# Variants of an antibody Fv against a Vibrio WGR domain-containing protein

The target, a WGR domain-containing protein from Vibrio (residues unprefixed): MPRSDLDGLDISTIKFKMYHCNDNGSNKLWGYTCLGADTLVVYGAKGQKLNFYRKTHQSELLARNYIDKKVKEKMKKQYQFTQINCFSKNELRFATP

The starting Fv (heavy chain H: and light chain L:, each numbered sequentially): VH: QVQLQESGPGLVKPSETLSLTCTVSGFPIKIHFWHWVRQAPGKGLEWLGVIPDKDYSYYNTPFTSRLTISVDTSKNQFSLKLSSVTAADTAVYYCARNGGRALDHWGQGTLVTVSS VL: EIVLTQSPDFQSVTPKEKVTITCRASQSVGSNLHWYQQKPDQSPKLLIKHASTLESGIPSRFSGSGSGTDFTLTINSLEAEDAATYYCQQSKNFPYTFGQGTKLEIK

Co-folded model of the target and the binder:
């Protein structure tokens, strides 16, 4: 049976905490959610398909530590919270396995 | 129209905690970065810190042990607490909003005097 | 921390003349440099954002230029109401920092 980054997920129900950064006219988006030991991330330029990746960690604690570190890095780059958002599959770009 | 207004005691005794509140109207506080800046009499502007999220504050280095910035989204307010104050903390305190990395909206400022 | 040094500290200028204020950063801030005007007993007011973008409602006699480490605020044809202290501020990195200020007086 084929498997994908979306295995076991209905992406349209996943709520991402979204952030925006405007650095010298470059409008970047980044967003995340945690599901157990998985971190799900979307990112890319505003107004275009966003890249999606899913990272599985050895534990739920390690997933939280990873994402907390990433959020702190984004805060230092002055990414600002904008909204909670869901995406249709057509709005995202997935890596090939 | 976005408006910011500082409130709090204008006089604080040495060694006590300075506490100020910024009330934001016309814009939801959870969306932007919110800053505190101060200005001692006759001096320049000094950036104190920012709160982009209740769990993620950044404070200017001299204040990391004494400064707390917090947010109350239900009241659309954010606040400043500065502990162990001295006369050097006498200043006009401003709250400000970060829009597109510039501080595009400022409160009117409130003078806080540290004196016995 | 990024240090901003303004020049001059003080300038007395005749109305209708051109005024130039400079700001030098200790390291590159790209275009993350903003200019504020502060009149006596008032809050700072944003004039120029991102080095050269005029804030809405600011008179067109104000302009900004520069990138990286060297920035200039220009007031073409100075008016009496422009008497104020002017600050540059960088937003490249936290902590945000301000220049020491340039006090502008009208002769």

Nothing here is measured at the bench; both the structures and the outcomes are computed predictions.

## Variant 1

The edit is N to F at position H:98 in CDR-H3, where the backbone hydrogen-bonds to target Q80. How should this variant rank against the starting design, which serves as the template?

Below it in predicted binding. The variant cannot be placed reliably on the target, so contacts offer no explanation, though a bulky ring may fit this loop poorly.

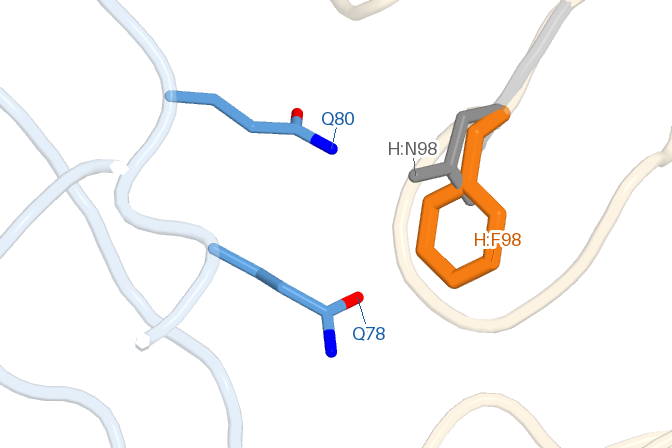
N to F at position H:98, overlaid on the template's pose, with the old side chain gray, the new one orange and target Q78 and Q80 blue. The close-ups each come from a single predicted structure, whose polar contacts are dashed; the text follows the consensus of the predictions, so the two can differ.

## Variant 2

L:Y96 in CDR-L3 rests against target Q78 and hydrogen-bonds to it. Does Y to H at position L:96 make a tighter or a looser binder than the template?

Looser, the prediction says. No dependable structure emerges, but histidine may be too short to reach Q78 as tyrosine does.

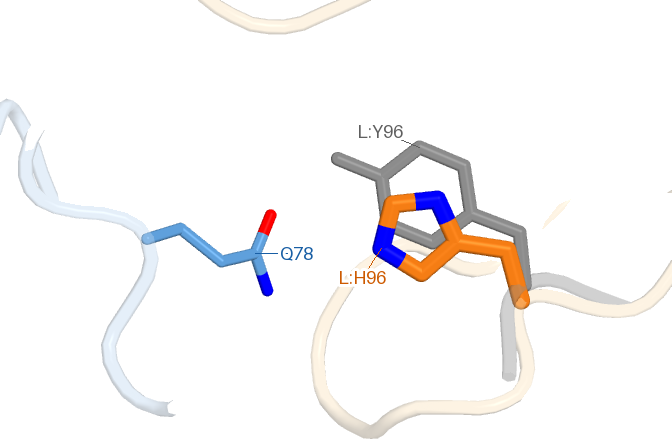
Y to H at position L:96, overlaid on the template's pose beside target Q78.

## Variant 3

H:Y56 in CDR-H2 lies against target V71, K72 and M75, while L:Y96 holds Q78. Is binding lower or higher after Y to R at position H:56 and Y to L at position L:96?

Predicted binding is lower, and the pose is uncertain. Both edits remove an aromatic ring from the interface, and either could be responsible.

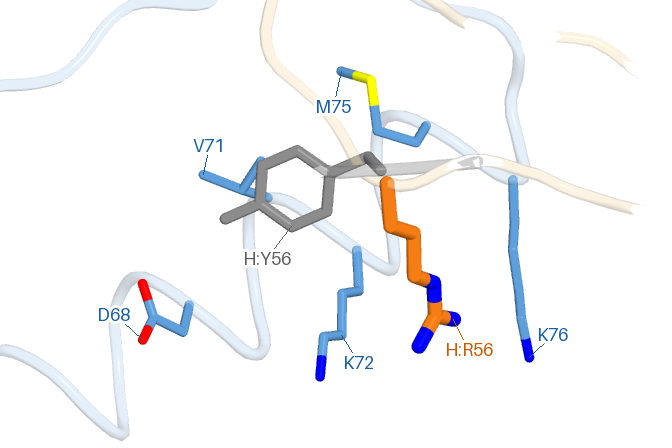
Y to R at position H:56, overlaid on the template's pose near target V71, K72 and M75.

## Variant 4

H:I31 in CDR-H1 only grazes the target strand at Q80, F81 and T82. Is binding lost with I to F at position H:31?

No, a large gain is predicted, and this variant becomes the template. H:F31 packs against F81, T82 and Q83. Its neighbor H:H32 gains a hydrogen bond to Q80 and a backbone-to-backbone bond with F81, and H:R101 now contacts N22. The broad ring probably seats the loop so that its backbone can pair with the strand.

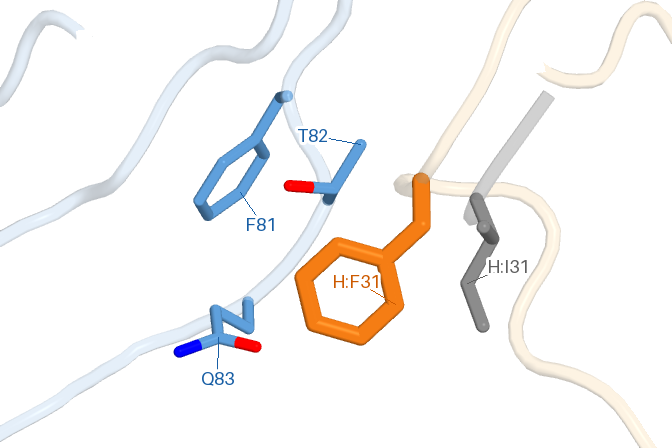
I to F at position H:31, with target F81, T82 and Q83.

## Variant 5

H:Y56 touches target M75. H:R101 in CDR-H3 contacts N22, D23 and Q78, forms a salt bridge with D23 and hydrogen-bonds to the K77 backbone. Would Y to I at position H:56 with R to P at position H:101 leave the target bound more firmly?

No, far less firmly by prediction, with no trustworthy pose. Proline cannot form the salt bridge and may distort the loop, but the H:56 edit could contribute too.

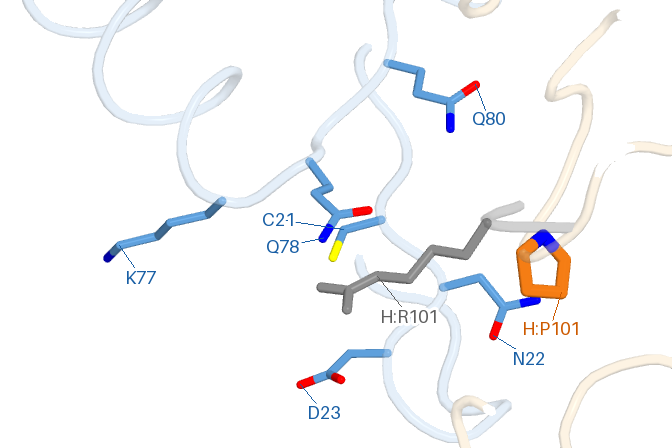
R to P at position H:101, overlaid on the template's pose near target N22, D23, K77 and Q78.

## Variant 6

H:F31 covers target F81, T82 and Q83. Where does F to Y at position H:31 rank against the template?

Far below it in computed binding. Tyrosine still meets F81 and T82 but misses Q83. H:H32 loses its bonds to Q80 and F81, and H:N98 its packing against Q80, although H:R101 gains a bond to the N22 backbone. Accommodating the extra hydroxyl seems to pull the loop out of its pairing with the strand.

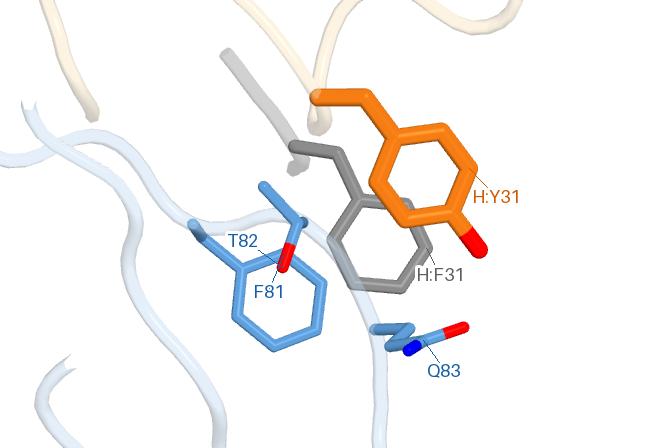
F to Y at position H:31, with target F81, T82 and Q83.

## Variant 7

H:F33 in CDR-H1 lies over target Q78, Y79 and Q80, and H:R101 links D23 to the K77 backbone. Is the binder tighter or looser with F to S at position H:33 and R to H at position H:101?

It is predicted to be much looser, and its placement is unresolved. Serine offers little packing surface, and histidine lacks arginine's reach and dependable charge. Their shares of the loss cannot be separated.

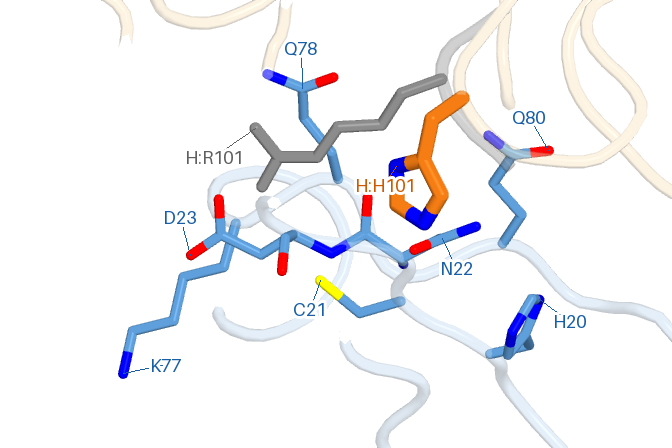
R to H at position H:101, overlaid on the template's pose near target N22, D23, K77 and Q78.

## Variant 8

The ring of H:F31 sits against target F81, T82 and Q83. Is binding lower or higher after F to D at position H:31?

Much lower in the model, which settles on no clear pose. A small, charged side chain is costly to bury and probably cannot replace the ring along this strand.

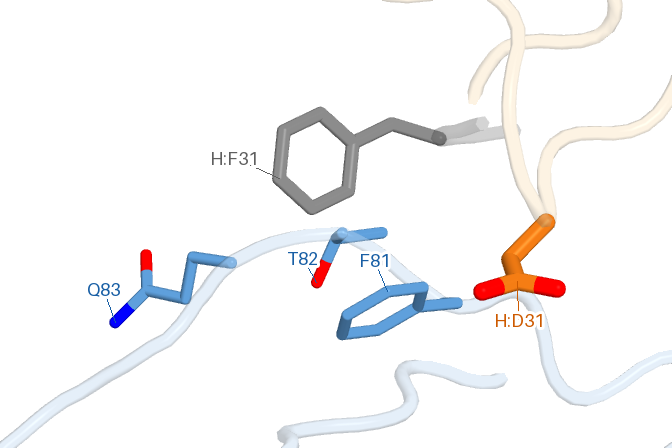
F to D at position H:31, overlaid on the template's pose near target F81, T82 and Q83.

## Variant 9

In the template, L:Y96 hydrogen-bonds to target Q78. Is binding lost with Y to N at position L:96?

Yes, predicted binding declines. L:N96 makes no lasting contact with the target, and H:N98 stops packing against Q80. As with histidine, polarity seems insufficient without tyrosine's length.

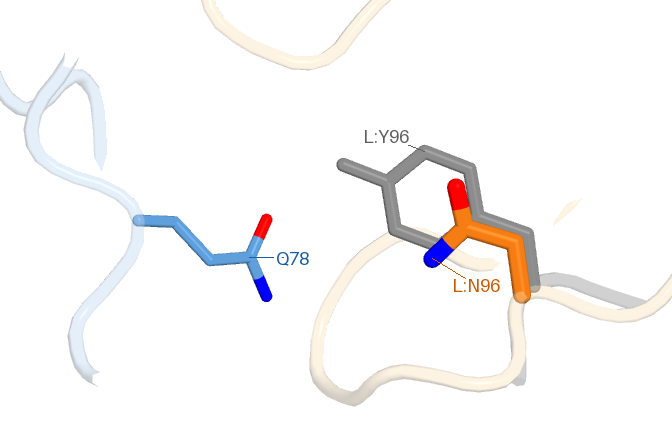
Y to N at position L:96, with target Q78.

## Variant 10

H:K30 in CDR-H1 just brushes target F81 and I84. Does K to E at position H:30 leave the target held more firmly than the template does?

No, about as firmly in the prediction, and the edit is not kept. H:E30 only skims F81. Reversing the charge probably matters little because this side chain sits at the rim of the interface.

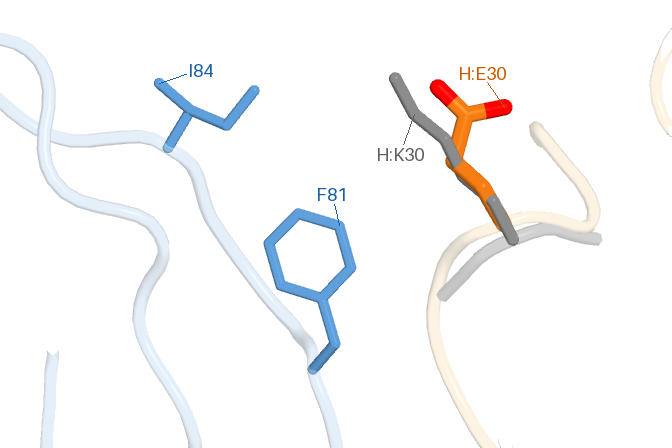
K to E at position H:30, with target F81 and I84.

## Variant 11

H:R101 touches target N22 and Q78, pairs with D23 and bonds to the K77 backbone. How should R to L at position H:101 be ranked against the template?

Far below it in predicted binding. The new contacts are uncertain, but this lone edit points to the arginine itself. Leucine can supply neither a positive charge for D23 nor a side-chain hydrogen bond for K77, which likely accounts for the drop.

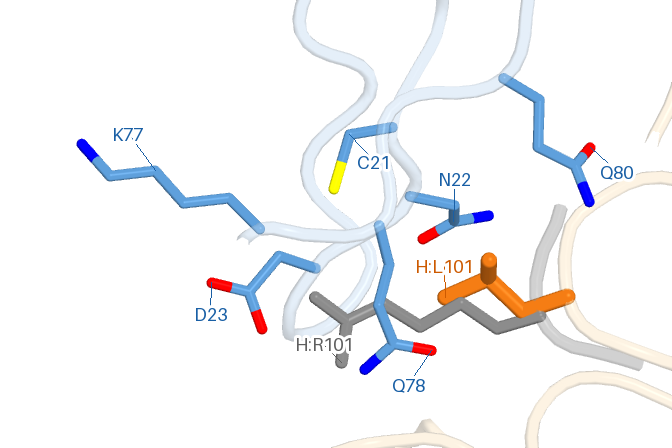
R to L at position H:101, with target N22, D23, K77 and Q78.

## Variant 12

H:F33 contacts target Q78, Y79 and Q80, and H:Y56 contacts M75. Do F to I at position H:33 and Y to N at position H:56 give a tighter or a looser binder?

A far looser one is predicted, without a reliable pose. The smaller side chains may leave the target's helix and adjoining loop poorly covered, though neither edit is tested alone.

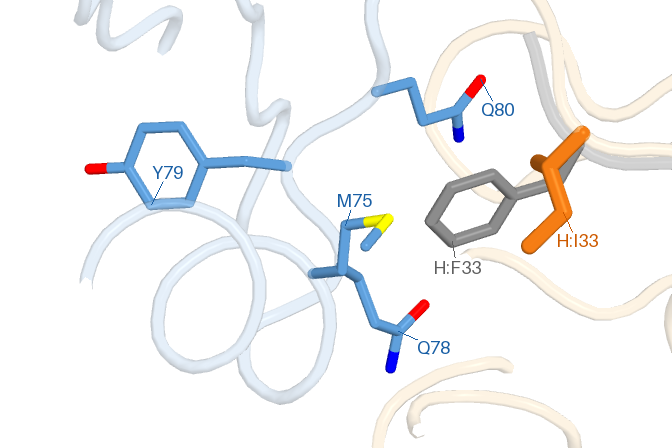
F to I at position H:33, overlaid on the template's pose near target M75, Q78, Y79 and Q80.

## Variant 13

H:G100 in CDR-H3 makes only glancing contact with target H20, N22 and Q80. Is binding lower or higher after G to L at position H:100?

Modelled binding is higher, and this variant becomes the template. H:L100 packs against H20 and Q80. H:R101 trades its packing against N22 for a bond to that residue's backbone, while L:H50 lets go of G25. Leucine plausibly fills space over the target's strands that glycine leaves empty.

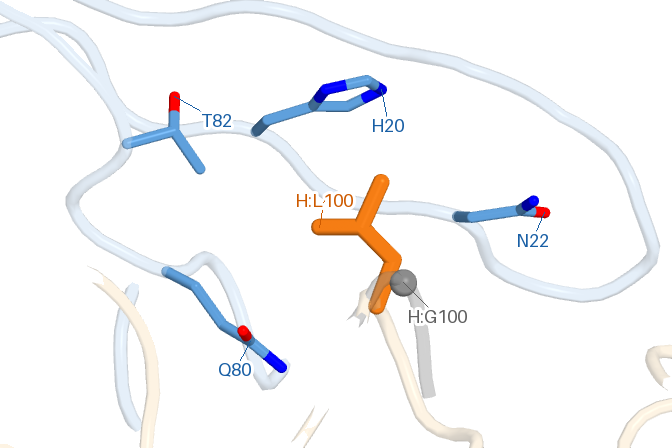
G to L at position H:100, with target H20, N22, Q80 and T82.

## Variant 14

H:D53 in CDR-H2 scarcely reaches target M75, and H:G99 in CDR-H3 has no consistent target contact. Is binding lost with D to S at position H:53 and G to N at position H:99?

No, it is predicted to improve, and both edits enter the template. H:S53 and H:F33 now pack against M75, while H:N99 grazes Q80. H:L100 swaps packing against Q80 for a bond from its own backbone, and L:S31 bonds to the G25 backbone. H:H32 no longer packs against T82, nor H:N98 against Q80.

A small, neutral serine may suit nonpolar M75 better than aspartate does, and asparagine may reshape CDR-H3. Neither edit can be credited alone.

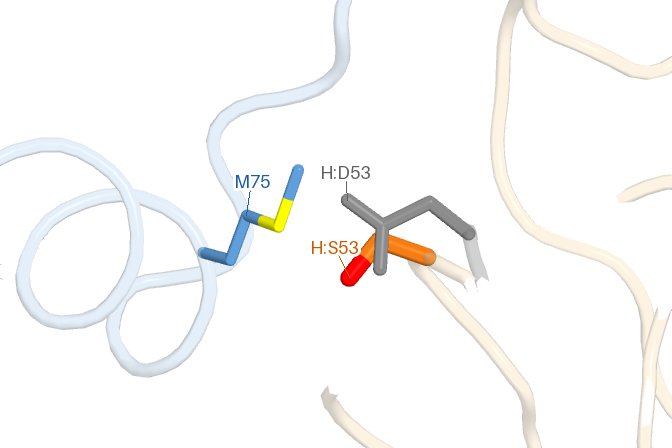
D to S at position H:53, with target M75.

## Variant 15

L:S31 in CDR-L1 hydrogen-bonds through its backbone to target N24 and also bonds to the G25 backbone. Would S to P at position L:31 leave the target bound more firmly?

No, less firmly, according to the model. Proline rests against N24 but makes neither bond, and the bonds from H:R101 to the K77 backbone and from L:N32 to the N24 backbone also disappear. With no amide hydrogen or hydroxyl to donate, proline is probably a poor partner for this polar loop.

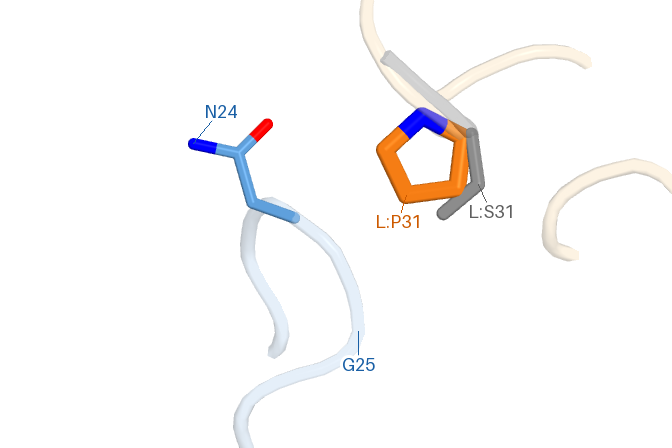
S to P at position L:31, with target N24 and G25.

## Variant 16

H:R101 now bonds to the backbones of target N22 and K77, lies against D23 and Q78, and keeps its salt bridge with D23. Where does R to T at position H:101 rank against the template?

Below it in expected binding. Threonine retains only the Q78 contact. L:S31 loses its bond to G25 and L:H50 its bond to N22, while L:N32 bonds to N24 but no longer to its backbone. A short, neutral residue apparently cannot span the gap between D23 and K77.

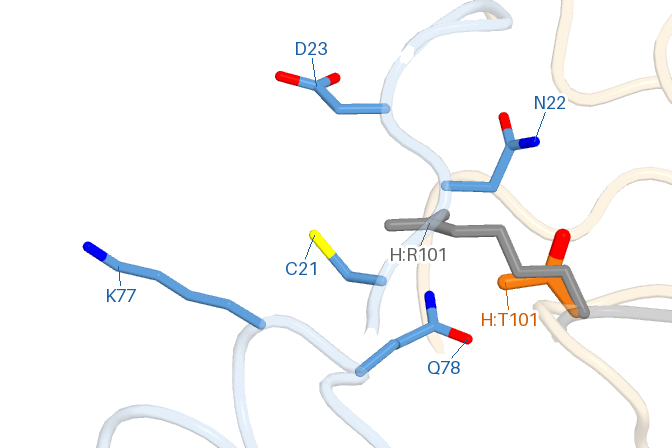
R to T at position H:101, with target N22, D23, K77 and Q78.

## Variant 17

H:N99 lightly touches target Q80, and L:N32 in CDR-L1 hydrogen-bonds to D23 and the N24 backbone. Is the binder tighter or looser with N to G at position H:99 and N to K at position L:32?

Far looser, as computed. L:K32 forms a salt bridge with D23, while H:R101 loses its own bridge and packing there, and L:S31 loses its bond to G25. H:G99 still grazes Q80, and H:L100 regains packing against it. Lysine may displace arginine from their shared partner, although the restored glycine could also play a part.

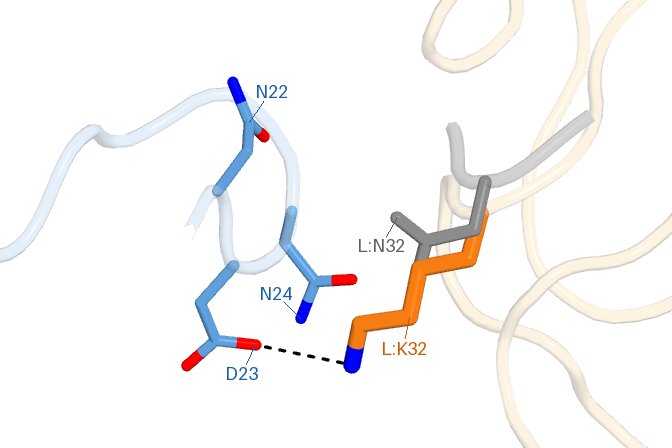
N to K at position L:32, with target N22, D23 and N24.

## Variant 18

L:N93 in CDR-L3 makes only faint contact with target Q78. Is binding lower or higher after N to T at position L:93?

Neither; predicted binding is essentially the same, and the template stays. Threonine touches Q78 just as faintly, which suggests that this side chain contributes little.

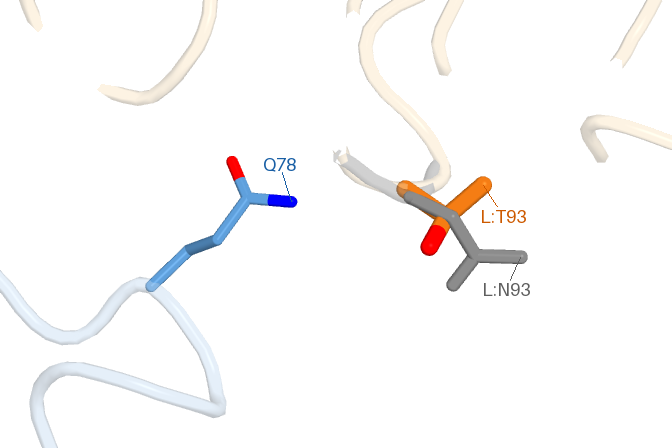
N to T at position L:93, with target Q78.

## What the predictions favor

The best design overall is variant 14, predicted to bind far better than the start. It carries I to F at position H:31, D to S at position H:53, G to N at position H:99 and G to L at position H:100.

Its sequence: VH: QVQLQESGPGLVKPSETLSLTCTVSGFPIKFHFWHWVRQAPGKGLEWLGVIPSKDYSYYNTPFTSRLTISVDTSKNQFSLKLSSVTAADTAVYYCARNNLRALDHWGQGTLVTVSS VL: EIVLTQSPDFQSVTPKEKVTITCRASQSVGSNLHWYQQKPDQSPKLLIKHASTLESGIPSRFSGSGSGTDFTLTINSLEAEDAATYYCQQSKNFPYTFGQGTKLEIK

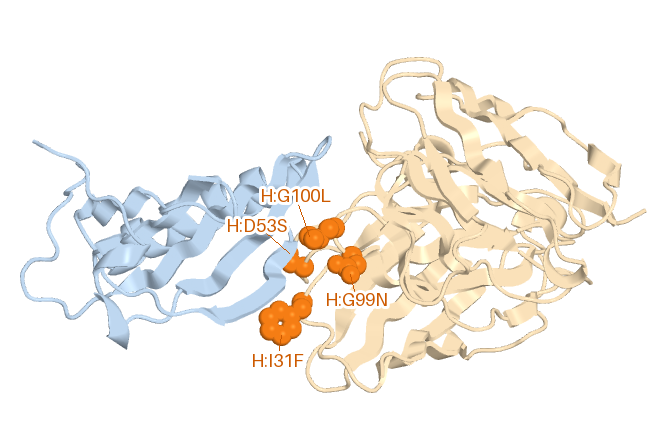
The whole final complex, with the target pale blue, the binder pale orange and the side chains that differ from the start as orange spheres.

Along the target strand from Q80 to Q83, the predictions favor phenylalanine at H:31, with H:H32 pairing backbone to backbone with F81. Isoleucine, aspartate and even tyrosine fare much worse at H:31. Nearby, leucine is preferred to glycine at H:100, where it covers target H20.

Around target M75 and Q78, the favored design keeps aromatic rings at H:33 and H:56, though these are only replaced in paired edits. Serine at H:53 and asparagine at H:99 are likewise supported only together. Q78 is held by L:F94, the backbones of L:S91 and L:K92, and L:Y96, where the long, hydrogen-bonding tyrosine outranks shorter polar residues.

The target's polar stretch from N22 to G25 calls for arginine at H:101, to pair with D23 and reach the K77 backbone, and for small hydrogen-bonding residues at L:31 and L:32. The predictions argue against replacing that arginine, against proline at L:31 and phenylalanine at H:98 and, less certainly, against a competing positive charge at L:32. The rim positions H:30 and L:93 tolerate the edits tried, with no predicted gain.